Scientist: An aromatic phenylalanine sits in a loop at this site on our target, a carboxypeptidase regulatory-like domain-containing protein from Bacteroidota.

The target sequence is: MVTATGVVLDDQTKKPLDSVLIDNLANPGFEEKTKADGAFSLVEVGRANGKCPEFNLKFSKEGYETDTIFVENSAPLTVYLKKKK

The starting minibinder is: EIRFKLRINGKVYDLAITADEKYRQSHVVILTDDEVDKDDYMEISRIAKEIQDAYAEKGLKFMNELRKFIEEAGGKPLTPEEMRELIRKALEAN

Modelled complex:
């Protein structure tokens, strides 16, 4: 799997969260932020003689608890972030 | 599957694009076995991101137009700028 996609929502309101920073801990250096509709895509470039890239995604936004999700399949993700108390 | 070549800083990379219709996910794979320069990898990654964003928006119509334009290039290595122009043209074609 070389592409991870999805949407990030506020866990309480279910509304999209923009500007959530997404970092792939399995391959640092490729960062992304969610768009106004909460959508994100992370793309890794594959190698013909290599293993499929892994996605271990860290979602962070000021005022929200950080969450880390290991992506197990190609299906789009729905991520819920909780506000900090 | 779409195959094409990029020329980056004098080195030619053999690349493949595949597409998943179910989730509108595209994949770019470097077919060249040699070690890839970090800056070149980043350039290829930006192109892969542009392809994914366009495919997510326009679906198979984009991918079919992109294939057409790559085939019209006749298998010659493209610069990143030329490839981005083909992506833009394919995005506008639908």
């Amino acid at each position: 799997m070389v592409t991870a996609t999805g949407v990030v929502l506020d866990d309480q309101t279910k509304k999209p969260l923009d500007s959530v920073l997404i970092d792939n801990l399995a391959n640092p250096g490729f960062e992304e932020k969610t768009k106004a509709d909460g959508a994100f895509s992370l793309v890794e470039v594959g190698r013909a003689n290599g293993k499929c890239p892994e996605f271990n995604l860290k979602f962070s936004k000021e005022g929200y608890e950080t969450d880390t999700i290991f992506v197990e399949n190609s299906a789009p993700l729905t991520v819920y972030l909780k506000k900090k108390k | 599957e779409i195959r094409f070549k990029l020329r980056i800083n004098g080195k030619v990379y053999d690349l493949a694009i595949t597409a998943d219709e179910k989730y509108r996910q595209s994949h770019v794979v470097i077919l060249t076995d040699d070690e890839v320069d970090k800056d070149d990898y980043m350039e290829i990654s930006r192109i892969a991101k542009e392809i994914q964003d366009a495919y997510a928006e326009k679906g198979l119509k984009f991918m079919n137009e992109l294939r057409k334009f790559i085939e019209e290039a006749g298998g010659k290595p493209l610069t990143p700028e030329e490839m981005r122009e083909l992506i833009r043209k394919a995005l506008e074609a639908n």

How do they meet?

Colleague: All structures and binding outcomes here are computed predictions, not measurements. The binder's third strand pairs with the backbone of target G46 and A48, while its first helix lies across target F30, V43 and V45.

Scientist: The first candidate is H27->F, in that strand, where histidine rests against target V2. What happens?

Colleague: Predicted binding is essentially unchanged, so the starting design remains the running best. Phenylalanine keeps that contact and reaches target G46 and P53, but the extra packing apparently adds little.

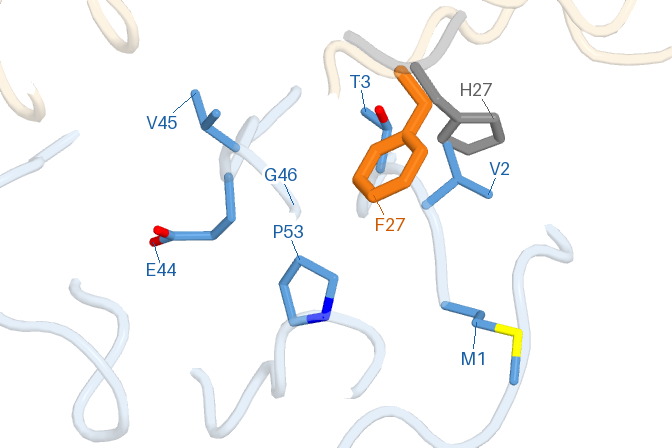
H27->F near target V2, G46 and P53, with the old side chain gray, the new orange and target residues blue. Each close-up shows one of several predicted models, with close polar atoms joined by dashes; a bond that most other predictions lack is treated as absent in the text.

Scientist: What about D20->I/Q52->V? D20, in the second strand, has no steady target contact, while helix residue Q52 lies against target T3 and V43.

Colleague: The modelled interaction gets much weaker, and no reliable arrangement emerges. Valine may be too short to replace glutamine, but either mutation could be responsible.

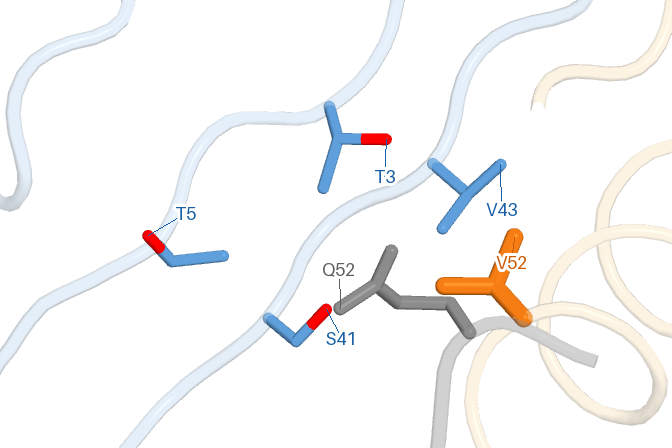
Q52->V beside target T3 and V43.

Scientist: On the helix, K49 forms a salt bridge with target E32 and hydrogen bonds to target S41. How does K49->H fare?

Colleague: Predicted binding is reduced, and the binder's placement becomes uncertain. Histidine, shorter and mostly uncharged, probably cannot maintain those polar links.

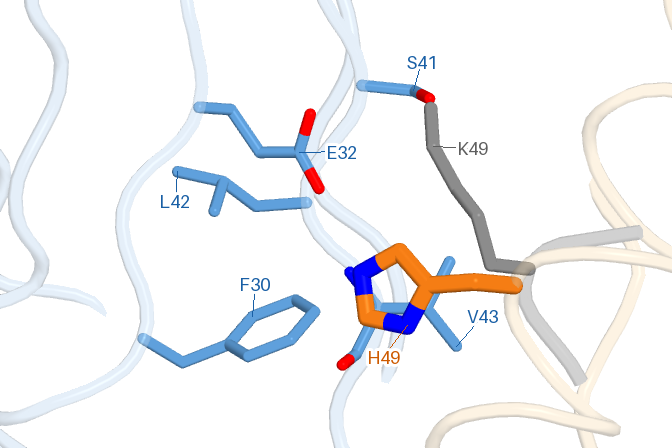
K49->H near target F30, E32 and S41.

Scientist: Take V28->L/D53->L. Strand residue V28 pairs with target G46 through its backbone, and helix residue D53 hydrogen bonds to target S41.

Colleague: The pair is computed to be unfavorable, with no dependable pose. Leucine cannot supply aspartate's hydrogen bond and might crowd the strand at 28, though the effects are not separated.

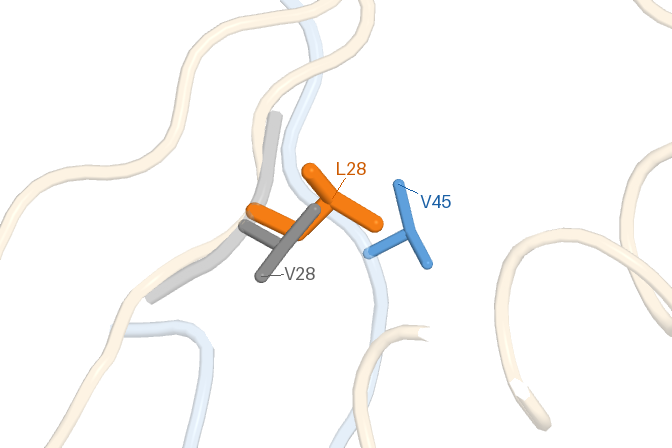
V28->L beside target V45.

Scientist: And L31->W, where a loop leucine just grazes target A48?

Colleague: Predicted binding stays about the same. Tryptophan settles against target A48, but binder I30 and S45 lose their packing with target R47 and F30, respectively, perhaps cancelling the gain.

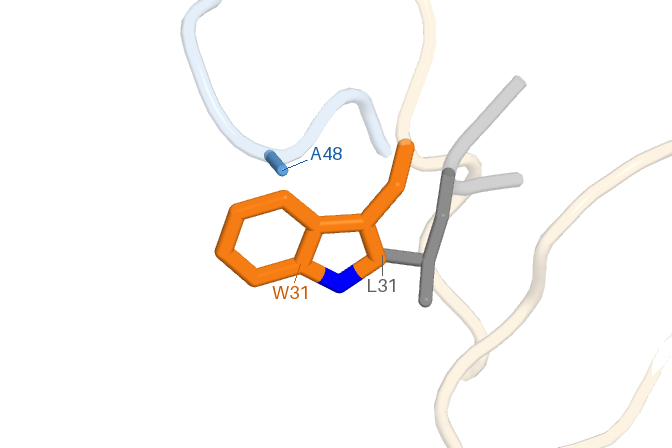
L31->W beside target A48.

Scientist: Binder Y23, in the loop before the third strand, lies against target S74, A75 and P76. What comes of Y23->E?

Colleague: Predicted binding is weaker, and the binder has no clear position on the target. That patch probably suits a broad ring better than a charged group that prefers water.

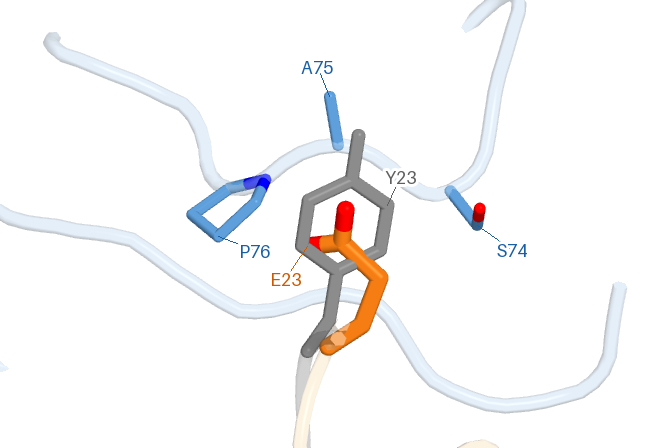
Y23->E, laid onto the earlier design's pose, beside target S74, A75 and P76.

Scientist: Loop residue D33 lightly brushes target R47 and N49. What does D33->A do?

Colleague: It leaves predicted binding much as it is. Alanine's backbone hydrogen bonds to target R47, and binder H27 picks up target M1. The acidic side chain seems dispensable.

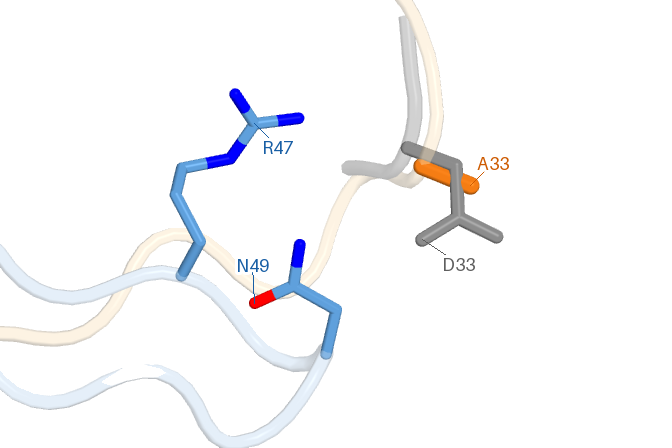
D33->A near target R47 and N49.

Scientist: Now consider Y41->R. This helix tyrosine contacts target F30 and V45, hydrogen bonding to target E44 and the V45 backbone.

Colleague: The modelled interaction holds about level, so tyrosine stays. Arginine only skims target N27 and E44, and the contacts do not explain why losing so much is tolerated.

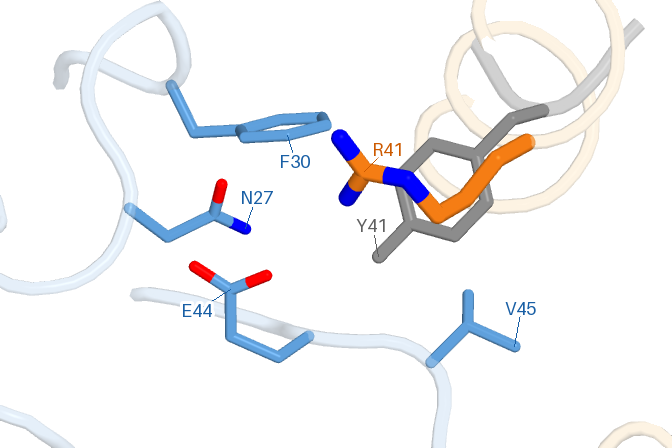
Y41->R among target N27, F30, E44 and V45.

Scientist: How about D20->E alone, at that second-strand position without a steady target partner?

Colleague: Predicted binding is far weaker, and the complex is poorly defined. Contacts offer no explanation. Both candidates replacing D20 suffer badly, so aspartate may support the binder's own structure.

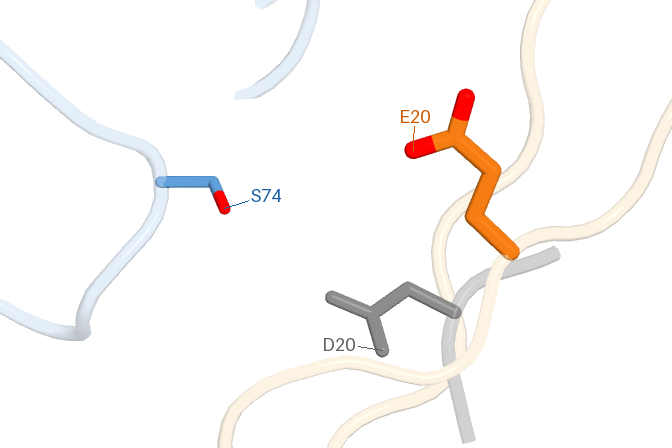
D20->E with target S74.

Scientist: What about H27->K/I44->S? The strand histidine touches target V2, and the helix isoleucine touches target V45.

Colleague: Predicted binding is improved, and this candidate becomes the running best, with both mutations carried forward. Each new residue keeps the same partner. Binder V28 now meets target V45, while binder S45 gains contact with target E44 and a hydrogen bond to the V45 backbone. A smaller residue at 44 may let the helix settle closer, but neither mutation can be credited alone.

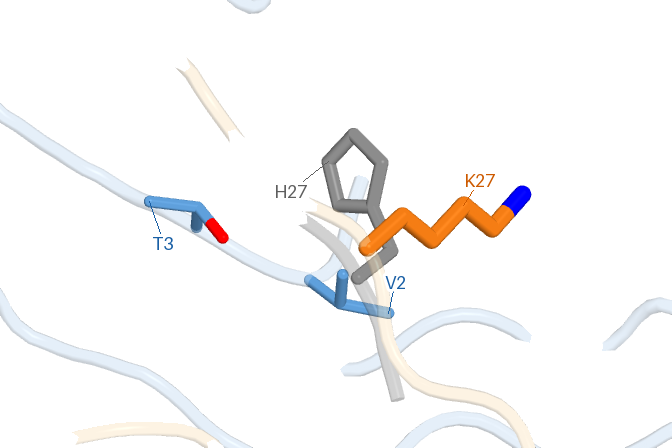
H27->K near target V2 and T3.

Scientist: On that background, take Q25->L/I30->Q, both in the third strand. Q25 touches target T5 and S74, hydrogen bonding to T5 and the S74 backbone. I30 rests against target V45 and R47 and pairs with the backbone of G46 and A48.

Colleague: The modelled interaction gets far weaker, leaving no trustworthy arrangement. Leucine lacks glutamine's hydrogen-bonding group, and glutamine at 30 puts a polar group where a hydrophobic one fits. Either could account for the loss.

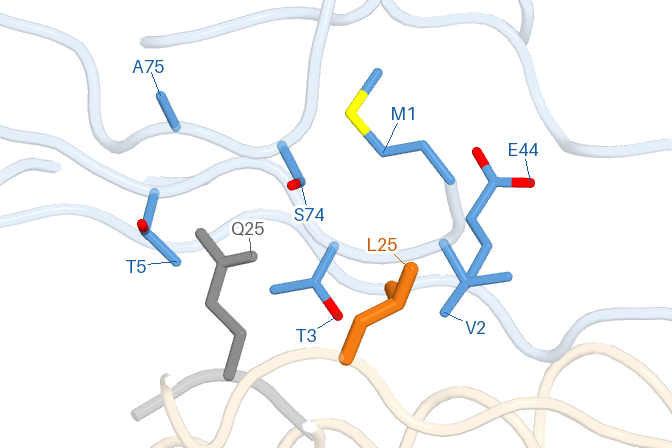
Q25->L, laid onto the earlier design's pose, near target T3, T5 and S74.

Scientist: Binder S45, on the helix, touches target F30 and E44 and hydrogen bonds to the target V45 backbone. How does S45->R turn out?

Colleague: Predicted binding is stronger, so arginine joins the running best. It forms a salt bridge with target E44, hydrogen bonds to the N27 backbone, and lies along F30, V43 and E44. Binder K49 also gains packing with target F30 and E32. Reach and positive charge probably outweigh the losses, as binder V28 leaves target V45 and binder Y41 and M42 leave target F30.

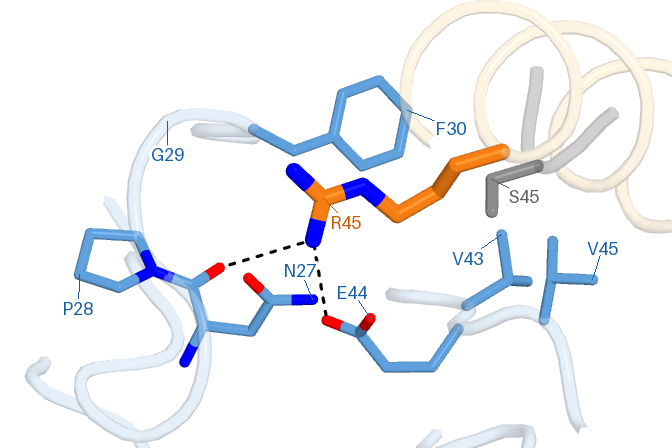
S45->R among target N27, F30, V43 and E44.

Scientist: Farther along the helix, A56 has no consistent target contact. What does A56->I bring?

Colleague: There is no appreciable change in predicted binding, and alanine stays. Isoleucine just reaches target S41, probably too lightly to help. Binder T32 loses a backbone hydrogen bond to target R47, and binder K49 loses its packing with target E32.

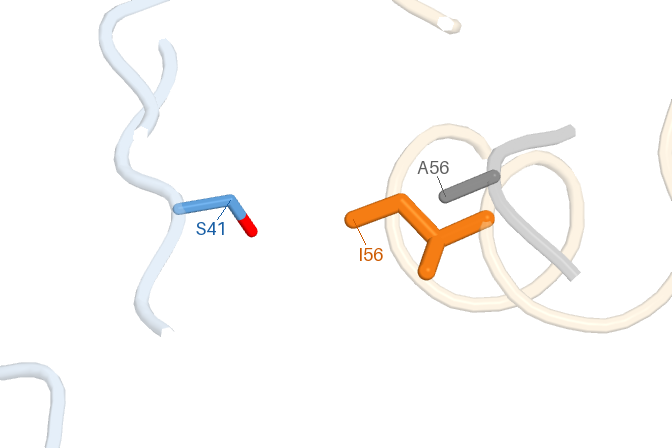
A56->I near target S41.

Scientist: And S26->E, where the strand serine hydrogen bonds to target T3 through its own backbone?

Colleague: That mutation is computed to be unfavorable. The backbone bond survives, so the contacts do not explain it. A longer, charged side chain may be harder to accommodate there.

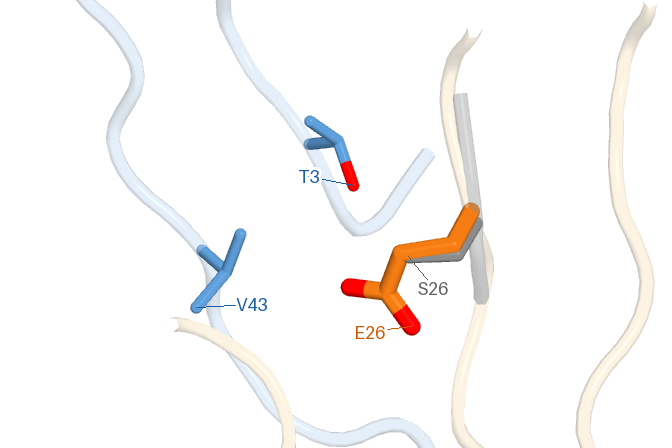
S26->E near target T3 and V43.

Scientist: Binder Y41 still rests on target V45 and hydrogen bonds to its backbone and to target E44. What happens with Y41->F?

Colleague: Predicted binding is reduced. The ring stays against target V45, but both hydrogen bonds go with the hydroxyl. Binder R45 also loses its bond to target N27, and binder K49 trades packing with target F30 for V43. Since arginine is tolerated in the starting design, this position may prefer a polar tip, although the backgrounds differ.

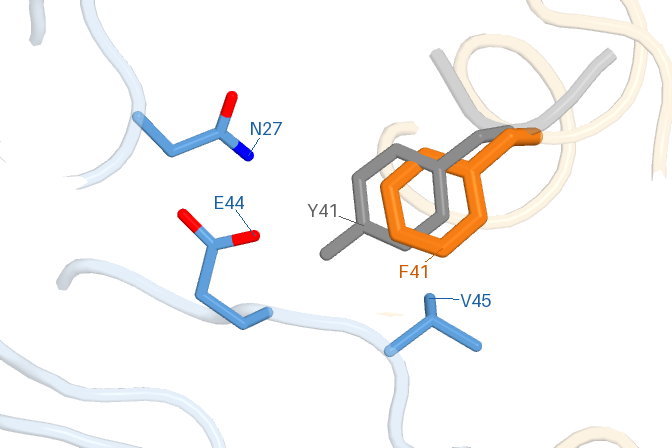
Y41->F beside target N27, E44 and V45.

Scientist: Consider E1->G, at the binder's amino terminus, where glutamate makes no lasting contact with the target.

Colleague: The modelled interaction gets stronger, and glycine is carried into the running best. It has no steady target partner either, so the contacts leave this gain unexplained.

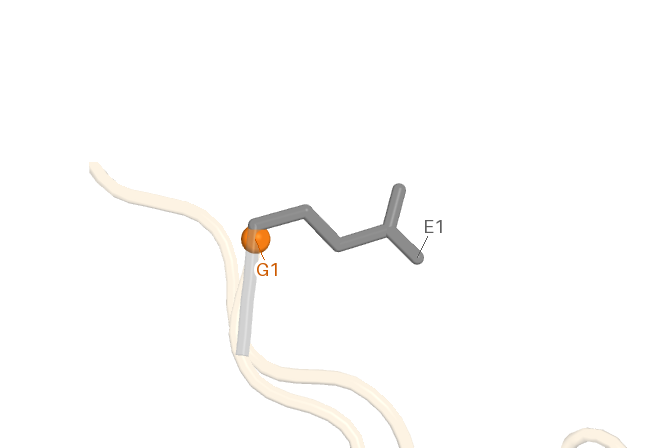
E1->G, with no target residue close enough to be drawn.

Scientist: Back on the helix, binder A48 only grazes target V43 and V45. How does A48->S fare?

Colleague: Predicted binding is greatly reduced, and no convincing pose appears. A hydroxyl beside two valines may lose its water without finding a hydrogen-bond partner.

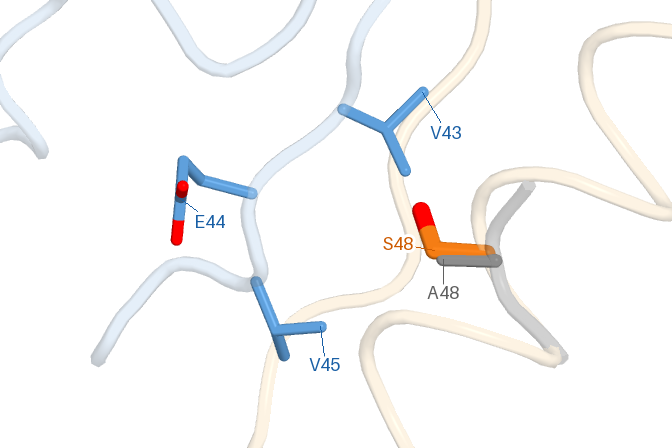
A48->S, laid onto the earlier design's pose, near target V43, E44 and V45.

Scientist: What about A48->L, replacing the same alanine beside those target valines?

Colleague: It is computed to be strongly unfavorable. Leucine does contact target V45, and binder K49 gains packing with target S41, but the extra bulk probably disturbs how the helix sits. Together, the two substitutions suggest a space for something both small and nonpolar.

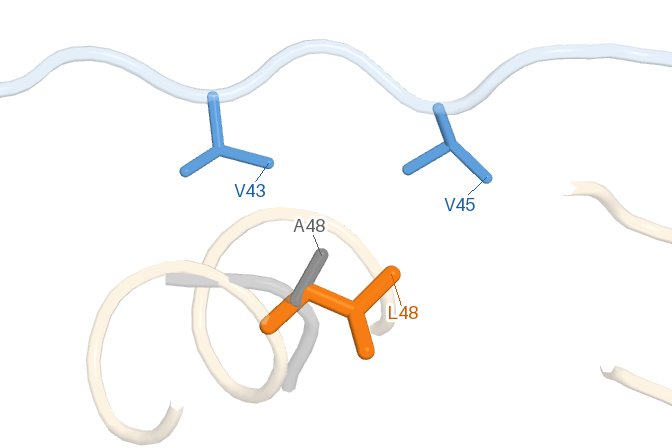
A48->L beside target V43 and V45.

Scientist: Which design is best overall?

Colleague: The one carrying E1->G/H27->K/I44->S/S45->R. Its predicted binding is far stronger than the starting design's, and its interface is modelled with confidence.

Its sequence is: GIRFKLRINGKVYDLAITADEKYRQSKVVILTDDEVDKDDYMESRRIAKEIQDAYAEKGLKFMNELRKFIEEAGGKPLTPEEMRELIRKALEAN

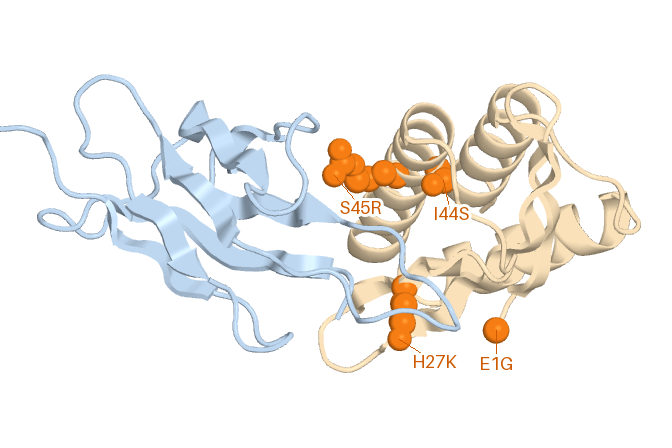
The whole final complex, with the target pale blue, the binder pale orange and side chains that differ from the start as orange spheres.

Scientist: So what does this target want from a binder?

Colleague: The predictions favor a strand that pairs with target G46 and A48 through binder V28 and I30, with hydrophobic side chains at 29 and 30 and a following loop whose backbone meets target R47. They favor a ring at binder 23 against target S74, A75 and P76. On the helix, they favor long, positive side chains at 45 and 49, which flank target F30 and pair with target E44 and E32, along with a polar tip at 41 and a small, nonpolar alanine at 48.

Binder K27 and S44 are favored as a pair, and G1 for no evident reason. Binder Q25, Q52 and D53 seem worth keeping against target T5, T3 and S41, though that evidence comes from paired mutations. The predictions argue against glutamate at 23 or 26, histidine at 49, bulk or polarity at 48, and replacing D20. Larger hydrophobic residues at 27, 31 or 56 bring no predicted gain.